# Shaping a helical minibinder against a GCN5-related N-acetyltransferase

Aromatic rings and charged side chains make different demands on a binding partner: rings offer broad surfaces to cover, while charges are costly to bury without a polar counterpart. The site studied here, on a GCN5-related N-acetyltransferase from *Chthoniobacter flavus*, mixed both across helices, strands and loops. All structures and binding outcomes described below were predicted by computer, not measured.

Target sequence: MLTMRSAAEHEVPTLHRLGLSSFQNRDRFDWGWTEEYLQYLLSTSSGFLHVAEVAGEPQIVGLHCGVWNYPECREDQCRFYWLYIDSRFRRRGIGTQLIQYSLARAAERGKRSAIVGIWGSDEPARQVVEHLGFQQVETLNLMRLTLD

Starting minibinder, 94 residues: SYNDLIDMVEFLKWLVEKAVKDEKLRKILLANLDKLEKLLKEARAKPFYSAELDKAMKKVVKDIADNARKGGEPVVLKHLRKIFGPFYKEAFKN

Here is the predicted structure of the unmutated complex.
Amino acid sequence: MLTMRSAAEHEVPTLHRLGLSSFQNRDRFDWGWTEEYLQYLLSTSSGFLHVAEVAGEPQIVGLHCGVWNYPECREDQCRFYWLYIDSRFRRRGIGTQLIQYSLARAAERGKRSAIVGIWGSDEPARQVVEHLGFQQVETLNLMRLTLD
Amino acid sequence: SYNDLIDMVEFLKWLVEKAVKDEKLRKILLANLDKLEKLLKEARAKPFYSAELDKAMKKVVKDIADNARKGGEPVVLKHLRKIFGPFYKEAFKN
Repeated sequence: MLTMRSAAEHEVPTLHRLGLSSFQNRDRFDWGWTEEYLQYLLSTSSGFLHVAEVAGEPQIVGLHCGVWNYPECREDQCRFYWLYIDSRFRRRGIGTQLIQYSLARAAERGKRSAIVGIWGSDEPARQVVEHLGFQQVETLNLMRLTLD
Repeated sequence: SYNDLIDMVEFLKWLVEKAVKDEKLRKILLANLDKLEKLLKEARAKPFYSAELDKAMKKVVKDIADNARKGGEPVVLKHLRKIFGPFYKEAFKN
């Protein structure tokens, strides 16, 4: 049985560690995955950090987080930042259910759209959000020149 | 996007308020973060790139980094570098 809820502050170290394996790629830009940022999300009315639980061990098998107020000039838009599912629990629809849970909470708050950034090389993530009804509105290129 | 950066500046303000105990340094850092947020909002409002705004934002990021480094606030500096380092690498040299 899968249960979804907001995280508690004491869970932040565990949730941070859960996502580290996905963000250890040296070639990826990863500018907010810290315990301090997760604490921030739980400490403000604008942040969210949702978890998926199963009975047994491990108890927490997924997380999804972002902000309800994505710049003040667009009160009806929220921003989704990270989704992580424990590798032993992937491809069971848990990621879809977590995003749907967060979308329901957004609708309760009067949000009319949600924005997510997808890396261009991440075809599986793009397919998931497209199946959920997300439509691509922008393409961003991050380019690097390495100097010798 | 400018909206992501503005959101991250709000996080940085929260971090400074929580982590920086020296009242004088905290006020300096918060004032500079407020200035950076205003510049980011001004840049967001323009239809085209402004080299003058970009130069101003780079200077403010460097000022925050220098003050955080001098004041012994490595957690603030670490997060500032993670957020703005890709855009203003020179601000973090030294």

The binder initially met the target mainly through helices 1 and 4. Each step mutated the running best and was compared with it.

## M8K

Binder Met8, in helix 1, lay against target Trp31 and Tyr37. With lysine there, the design was expected to be a weaker binder. Lys8 reached both rings and hydrogen-bonded to Tyr37, but binder Asp7 lost target Val67. The new bond probably did not repay the cost of placing a charge among aromatic rings.

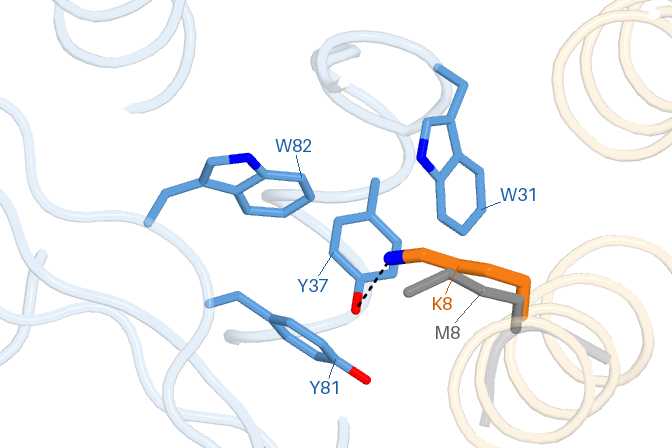
M8K beside target Trp31, Tyr37 and Tyr81, with the old side chain gray, the new one orange and target residues blue. In every panel, a dashed line is a polar contact in that particular model; the text goes by what most predictions agree on, which may be fewer bonds.

## M8L

The next step replaced the same methionine, against target Trp31 and Tyr37, with leucine. The predicted effect was negative. Leu8 touched only Trp31, and binder Asp7 again lost target Val67. A shorter, branched side chain seemed less able to span the rings.

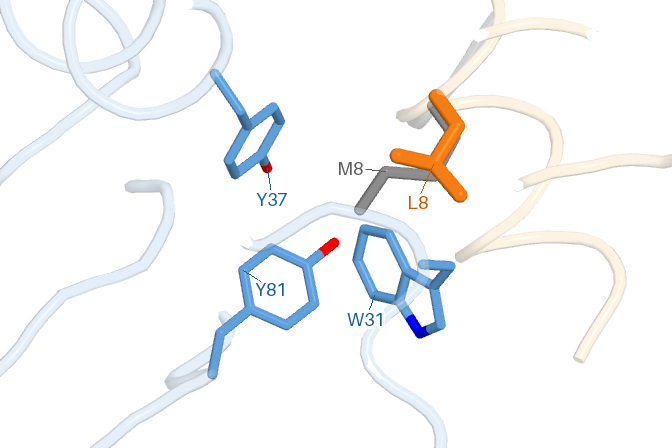
M8L with target Trp31, Tyr37 and Tyr81.

## L5S

Binder Leu5, in helix 1, had no steady contact with the target. Changing it to serine was expected to give a stronger binder, and L5S entered the running best. Ser5 made no lasting contact either, so the interface did not explain the gain.

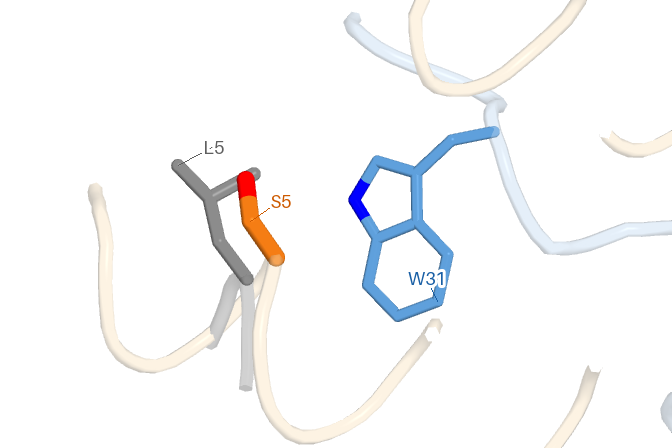
L5S near target Trp31.

## R44A and K78N

Binder Arg44, in helix 2, hydrogen-bonded to the backbone of target Pro71, while binder Lys78, in helix 4, formed a salt bridge with target Glu36. Replacing them with alanine and asparagine had a positive predicted effect, and both mutations were carried forward.

Neither new residue held a steady contact. However, binder Ser1 gained a hydrogen bond to target Tyr70, binder Asp4 settled against that ring, and binder Asn3 bonded to the Pro71 backbone. The binder's N-terminal end may have seated better, although neither mutation could be credited alone.

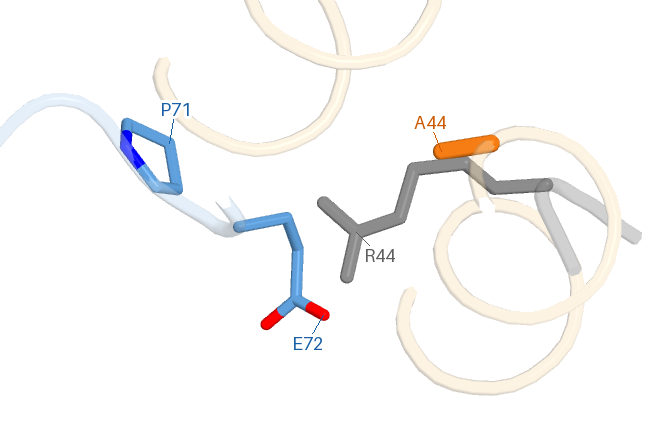
R44A with target Pro71 and Glu72.

## D7I

In helix 1, binder Asp7 touched target Val67, Pro71 and Tyr81 and hydrogen-bonded to Tyr81. Isoleucine left predicted binding essentially unchanged and was not retained. Ile7 touched the same residues plus target Tyr70, but could not make the hydrogen bond, and binder Ser1, Asn3 and Asp4 lost their bonds to target Tyr70 and Pro71. Added nonpolar contact may have offset the polar losses.

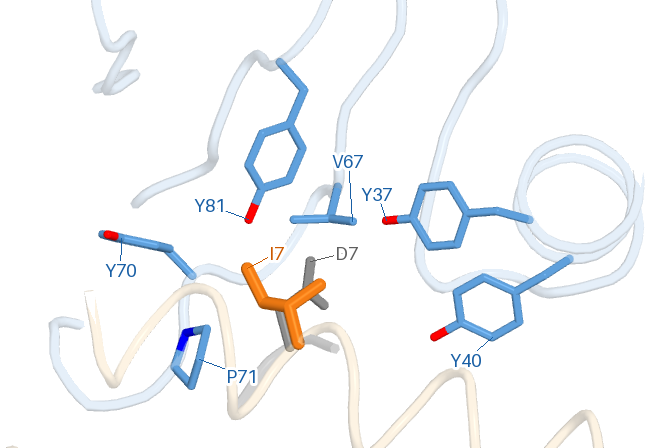
D7I among target Val67, Tyr70, Pro71 and Tyr81.

## D4F and L15K

Binder Asp4 lay against and hydrogen-bonded to target Tyr70 and Tyr81, and formed a salt bridge with target Arg79. Farther along helix 1, Leu15 rested on target Glu36. With phenylalanine and lysine in their respective places, a far weaker binder was expected. The complex could not be modelled reliably. Losing the aspartate's polar network was a plausible cause, but L15K may also have contributed.

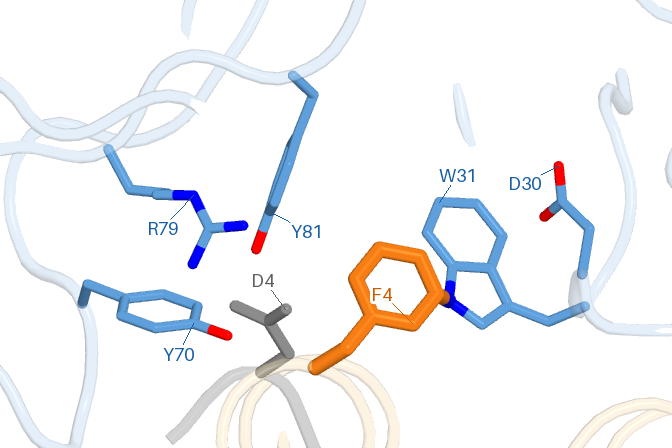
D4F with target Tyr70, Arg79 and Tyr81.

## W14L

Binder Trp14, in helix 1, covered Gln39, Tyr40 and Ser43 on a target helix. The predicted effect of leucine was strongly negative, and the binder's placement became uncertain. Leucine probably offered too little surface to replace the broad indole ring.

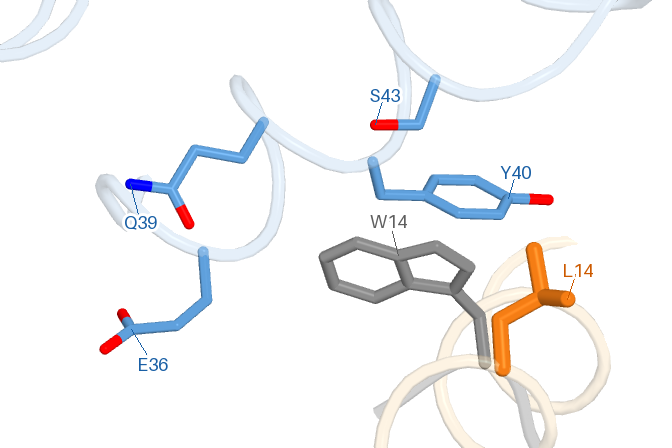
W14L laid onto the earlier design's pose, with target Gln39, Tyr40 and Ser43.

## D7F

This step put phenylalanine in place of binder Asp7, the neighbour of target Val67, Pro71 and Tyr81. The variant was expected to bind more weakly. Phe7 kept Val67 but exchanged Pro71 and Tyr81 for target Tyr37 and Tyr40. Binder Ser1, Asn3 and Asp4 also lost contacts with target Tyr70 and Pro71, suggesting that the large nonpolar ring disturbed the start of the helix.

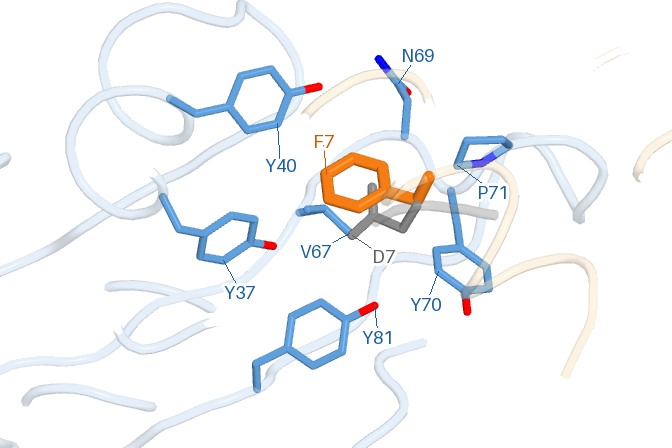
D7F among target Tyr37, Tyr40, Val67, Pro71 and Tyr81.

## M8V and F11R

Binder Met8, against target Trp31 and Tyr37, became valine. One turn away, Phe11, against target Glu36, Tyr37 and Tyr40, became arginine. Together they had a large negative predicted effect, and no dependable binding arrangement emerged. Either shortening position 8 or putting a charge at position 11 could have disrupted the aromatic cluster.

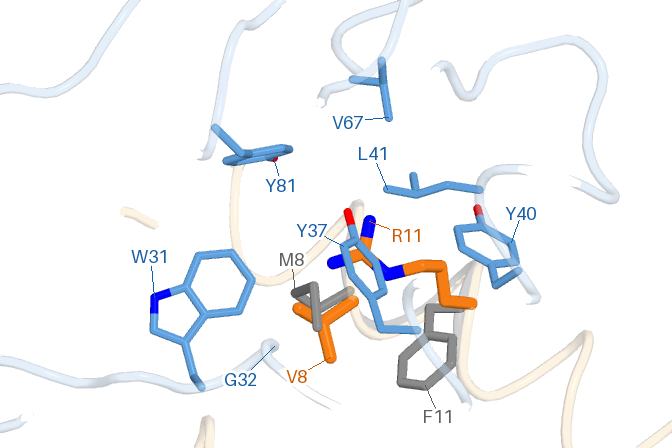
M8V and F11R laid onto the earlier design's pose, with target Trp31, Tyr37 and Tyr40.

## H79R

In helix 4, binder His79 touched target Thr34 and Glu36 and hydrogen-bonded to Thr34. The arginine variant was expected to be a much weaker binder. Its position on the target was unresolved. Although arginine might seem to suit a nearby glutamate, the compact imidazole probably fitted in a way that a long, flexible chain could not.

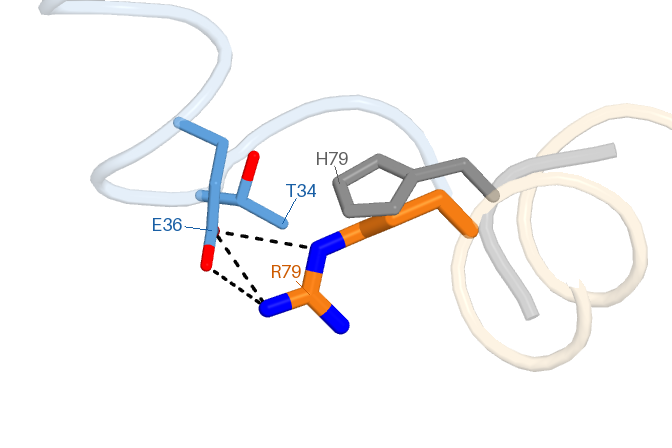
H79R with target Thr34 and Glu36.

## K41Y

Binder Lys41, in helix 2, lay along target Glu72 and formed a salt bridge with it. For tyrosine, the predicted effect was negative. Tyr41 only grazed target Pro71, while binder Ile6 lost Glu72 and binder Ser1 lost its bond to target Tyr70. Removing the charge pair may have loosened the hold on this loop.

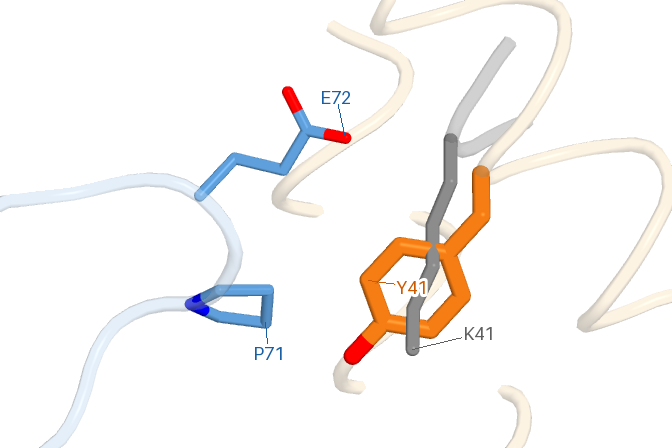
K41Y with target Pro71 and Glu72.

## F11Y

Tyrosine added a hydroxyl to binder Phe11, which sat against target Glu36, Tyr37 and Tyr40. This was expected to make a far weaker binder, and no trustworthy model of the complex resulted. The site may have lacked room, or a polar partner, for the extra group.

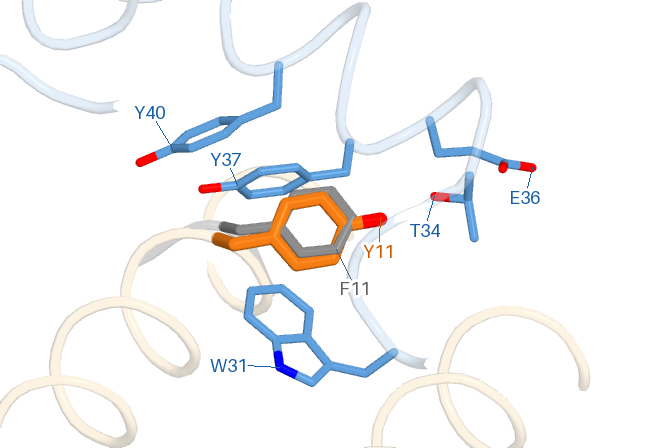
F11Y with target Glu36, Tyr37 and Tyr40.

## F11W

Binder Phe11, with the same target neighbours, was next changed to tryptophan. The predicted effect was sharply negative. Trp11 still touched Glu36, Tyr37 and Tyr40, but binder Asp4 lost target Tyr81 and binder Asn3 lost its bond to the target Pro71 backbone. The larger ring may have shifted helix 1, consistent with a site closely matched to phenylalanine.

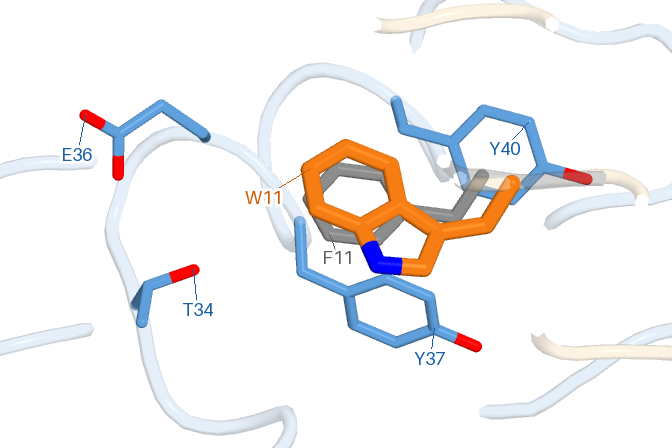
F11W with target Glu36, Tyr37 and Tyr40.

## D7L and L15E

Leucine replaced binder Asp7, beside target Val67, Pro71 and Tyr81, and glutamate replaced binder Leu15, on target Glu36. Much weaker binding was expected of the pair. The binder could not be placed with confidence. Repulsion between the glutamates was possible, as was a poor fit of Leu7, and this step could not separate them.

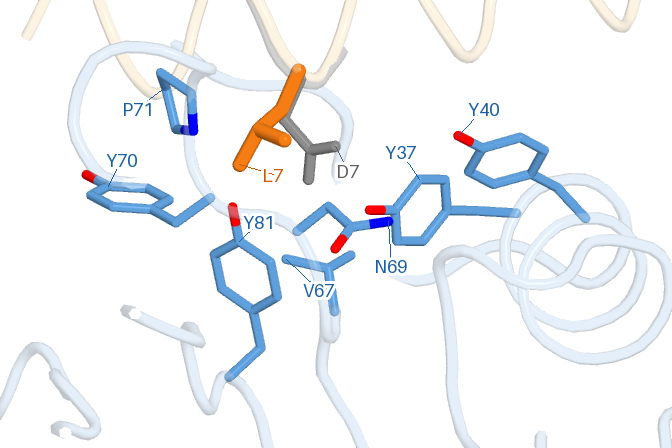
D7L with target Val67, Pro71 and Tyr81.

## S1Q and K41R

Binder Ser1, in the N-terminal loop, hydrogen-bonded to target Tyr70, and binder Lys41 paired with target Glu72. Their change to glutamine and arginine had a strongly negative predicted effect. Arg41 preserved the salt bridge, whereas Gln1 left Tyr70 and only brushed target Leu140. The lost bond may have mattered, but the contacts hardly explained so large a decline, and neither mutation was tested alone.

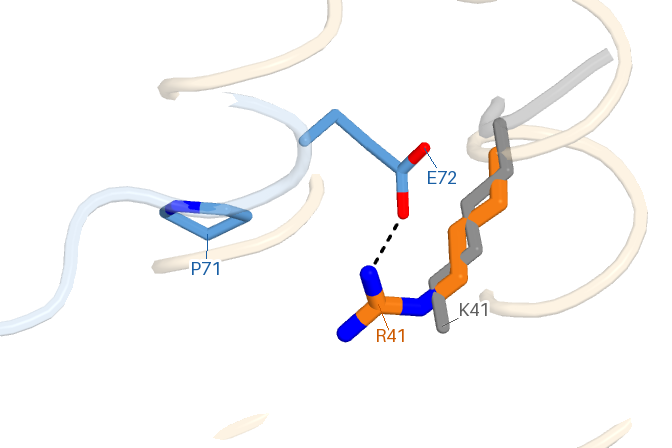
K41R with target Pro71 and Glu72.

## L15I

Binder Leu15, resting on target Glu36, was exchanged for its isomer isoleucine. The design was expected to be a far weaker binder. Ile15 still touched Glu36, but binder His79 lost its hydrogen bond to target Thr34. Branching closer to the backbone may have disturbed how helices 1 and 4 met the target together.

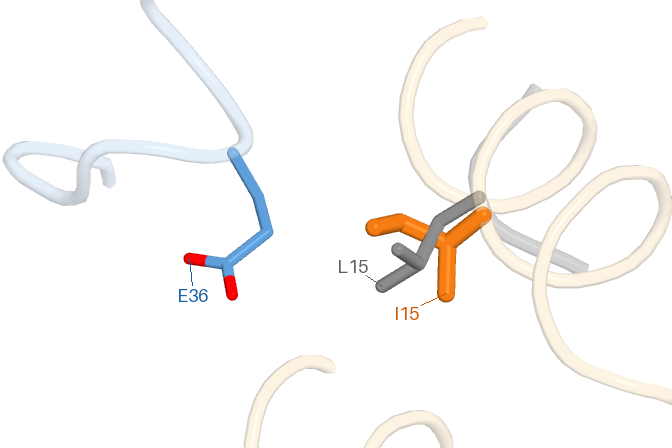
L15I beside target Glu36.

## E10D

Binder Glu10, in helix 1, made only glancing contact with target Tyr40. Shortening it to aspartate had a large negative predicted effect. Asp10 remained peripheral, yet binder Asp4 and Asp7 no longer rested against target Tyr81, and binder Asn3 lost its bond to target Pro71. Its own contact did not explain this, though aspartate's lower helix propensity might.

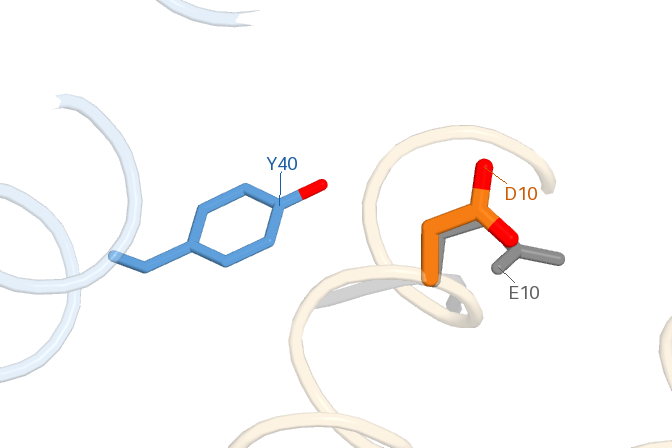
E10D near target Tyr40.

## D7H

Histidine replaced binder Asp7, which touched target Val67 and Pro71 and hydrogen-bonded to target Tyr81. The variant was expected to be a much stronger binder and became the running best.

His7 stayed against all three residues, additionally reached target Trp31 and Tyr37, and hydrogen-bonded to Tyr37 instead of Tyr81. Binder Trp14 also traded its packing against target Ser43 for a hydrogen bond. A small polar ring probably suited this hollow because it combined aromatic contact with hydrogen bonding, which aspartate, isoleucine, leucine and phenylalanine could not do.

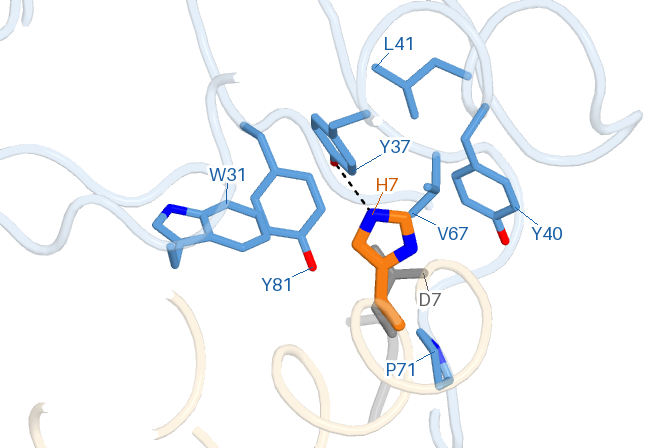
D7H among target Trp31, Tyr37, Val67, Pro71 and Tyr81.

## The resulting design

The best design overall carried L5S, D7H, R44A and K78N. It was expected to be a far stronger binder than the start, and its interface was modelled with confidence.

Final sequence: SYNDSIHMVEFLKWLVEKAVKDEKLRKILLANLDKLEKLLKEAAAKPFYSAELDKAMKKVVKDIADNARKGGEPVVLNHLRKIFGPFYKEAFKN

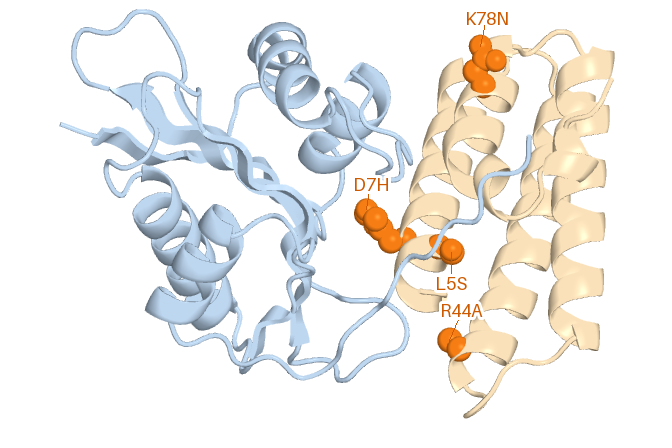
The final complex, with the target pale blue, the binder pale orange and side chains that differ from the start shown as orange spheres.

## What the target asks of a binder

The predictions favored an interface carried by helix 1: a small polar ring at position 7, flexible methionine at 8 against target Trp31 and Tyr37, phenylalanine at 11 against target Tyr37 and Tyr40, tryptophan at 14 over target Gln39 and Tyr40, and leucine at 15 on target Glu36.

Around this core, they favored histidine at 79 for target Thr34 and lysine at 41 near target Glu72. Binder Ser1 and Asp4 supplied polar contacts to target Tyr70, with Asp4 also engaging target Arg79 and Tyr81, although neither was mutated alone. Serine at 5 was preferred to leucine, and the polar contacts of binder Arg44 and Lys78 were dispensable when removed together.

The predictions disfavored charge or branching at position 8, enlarging the ring at 11, shrinking 14, and phenylalanine at 7. Even the conservative-looking F11Y, L15I and E10D carried large predicted costs, so chemical similarity was a poor guide to what this site would accept.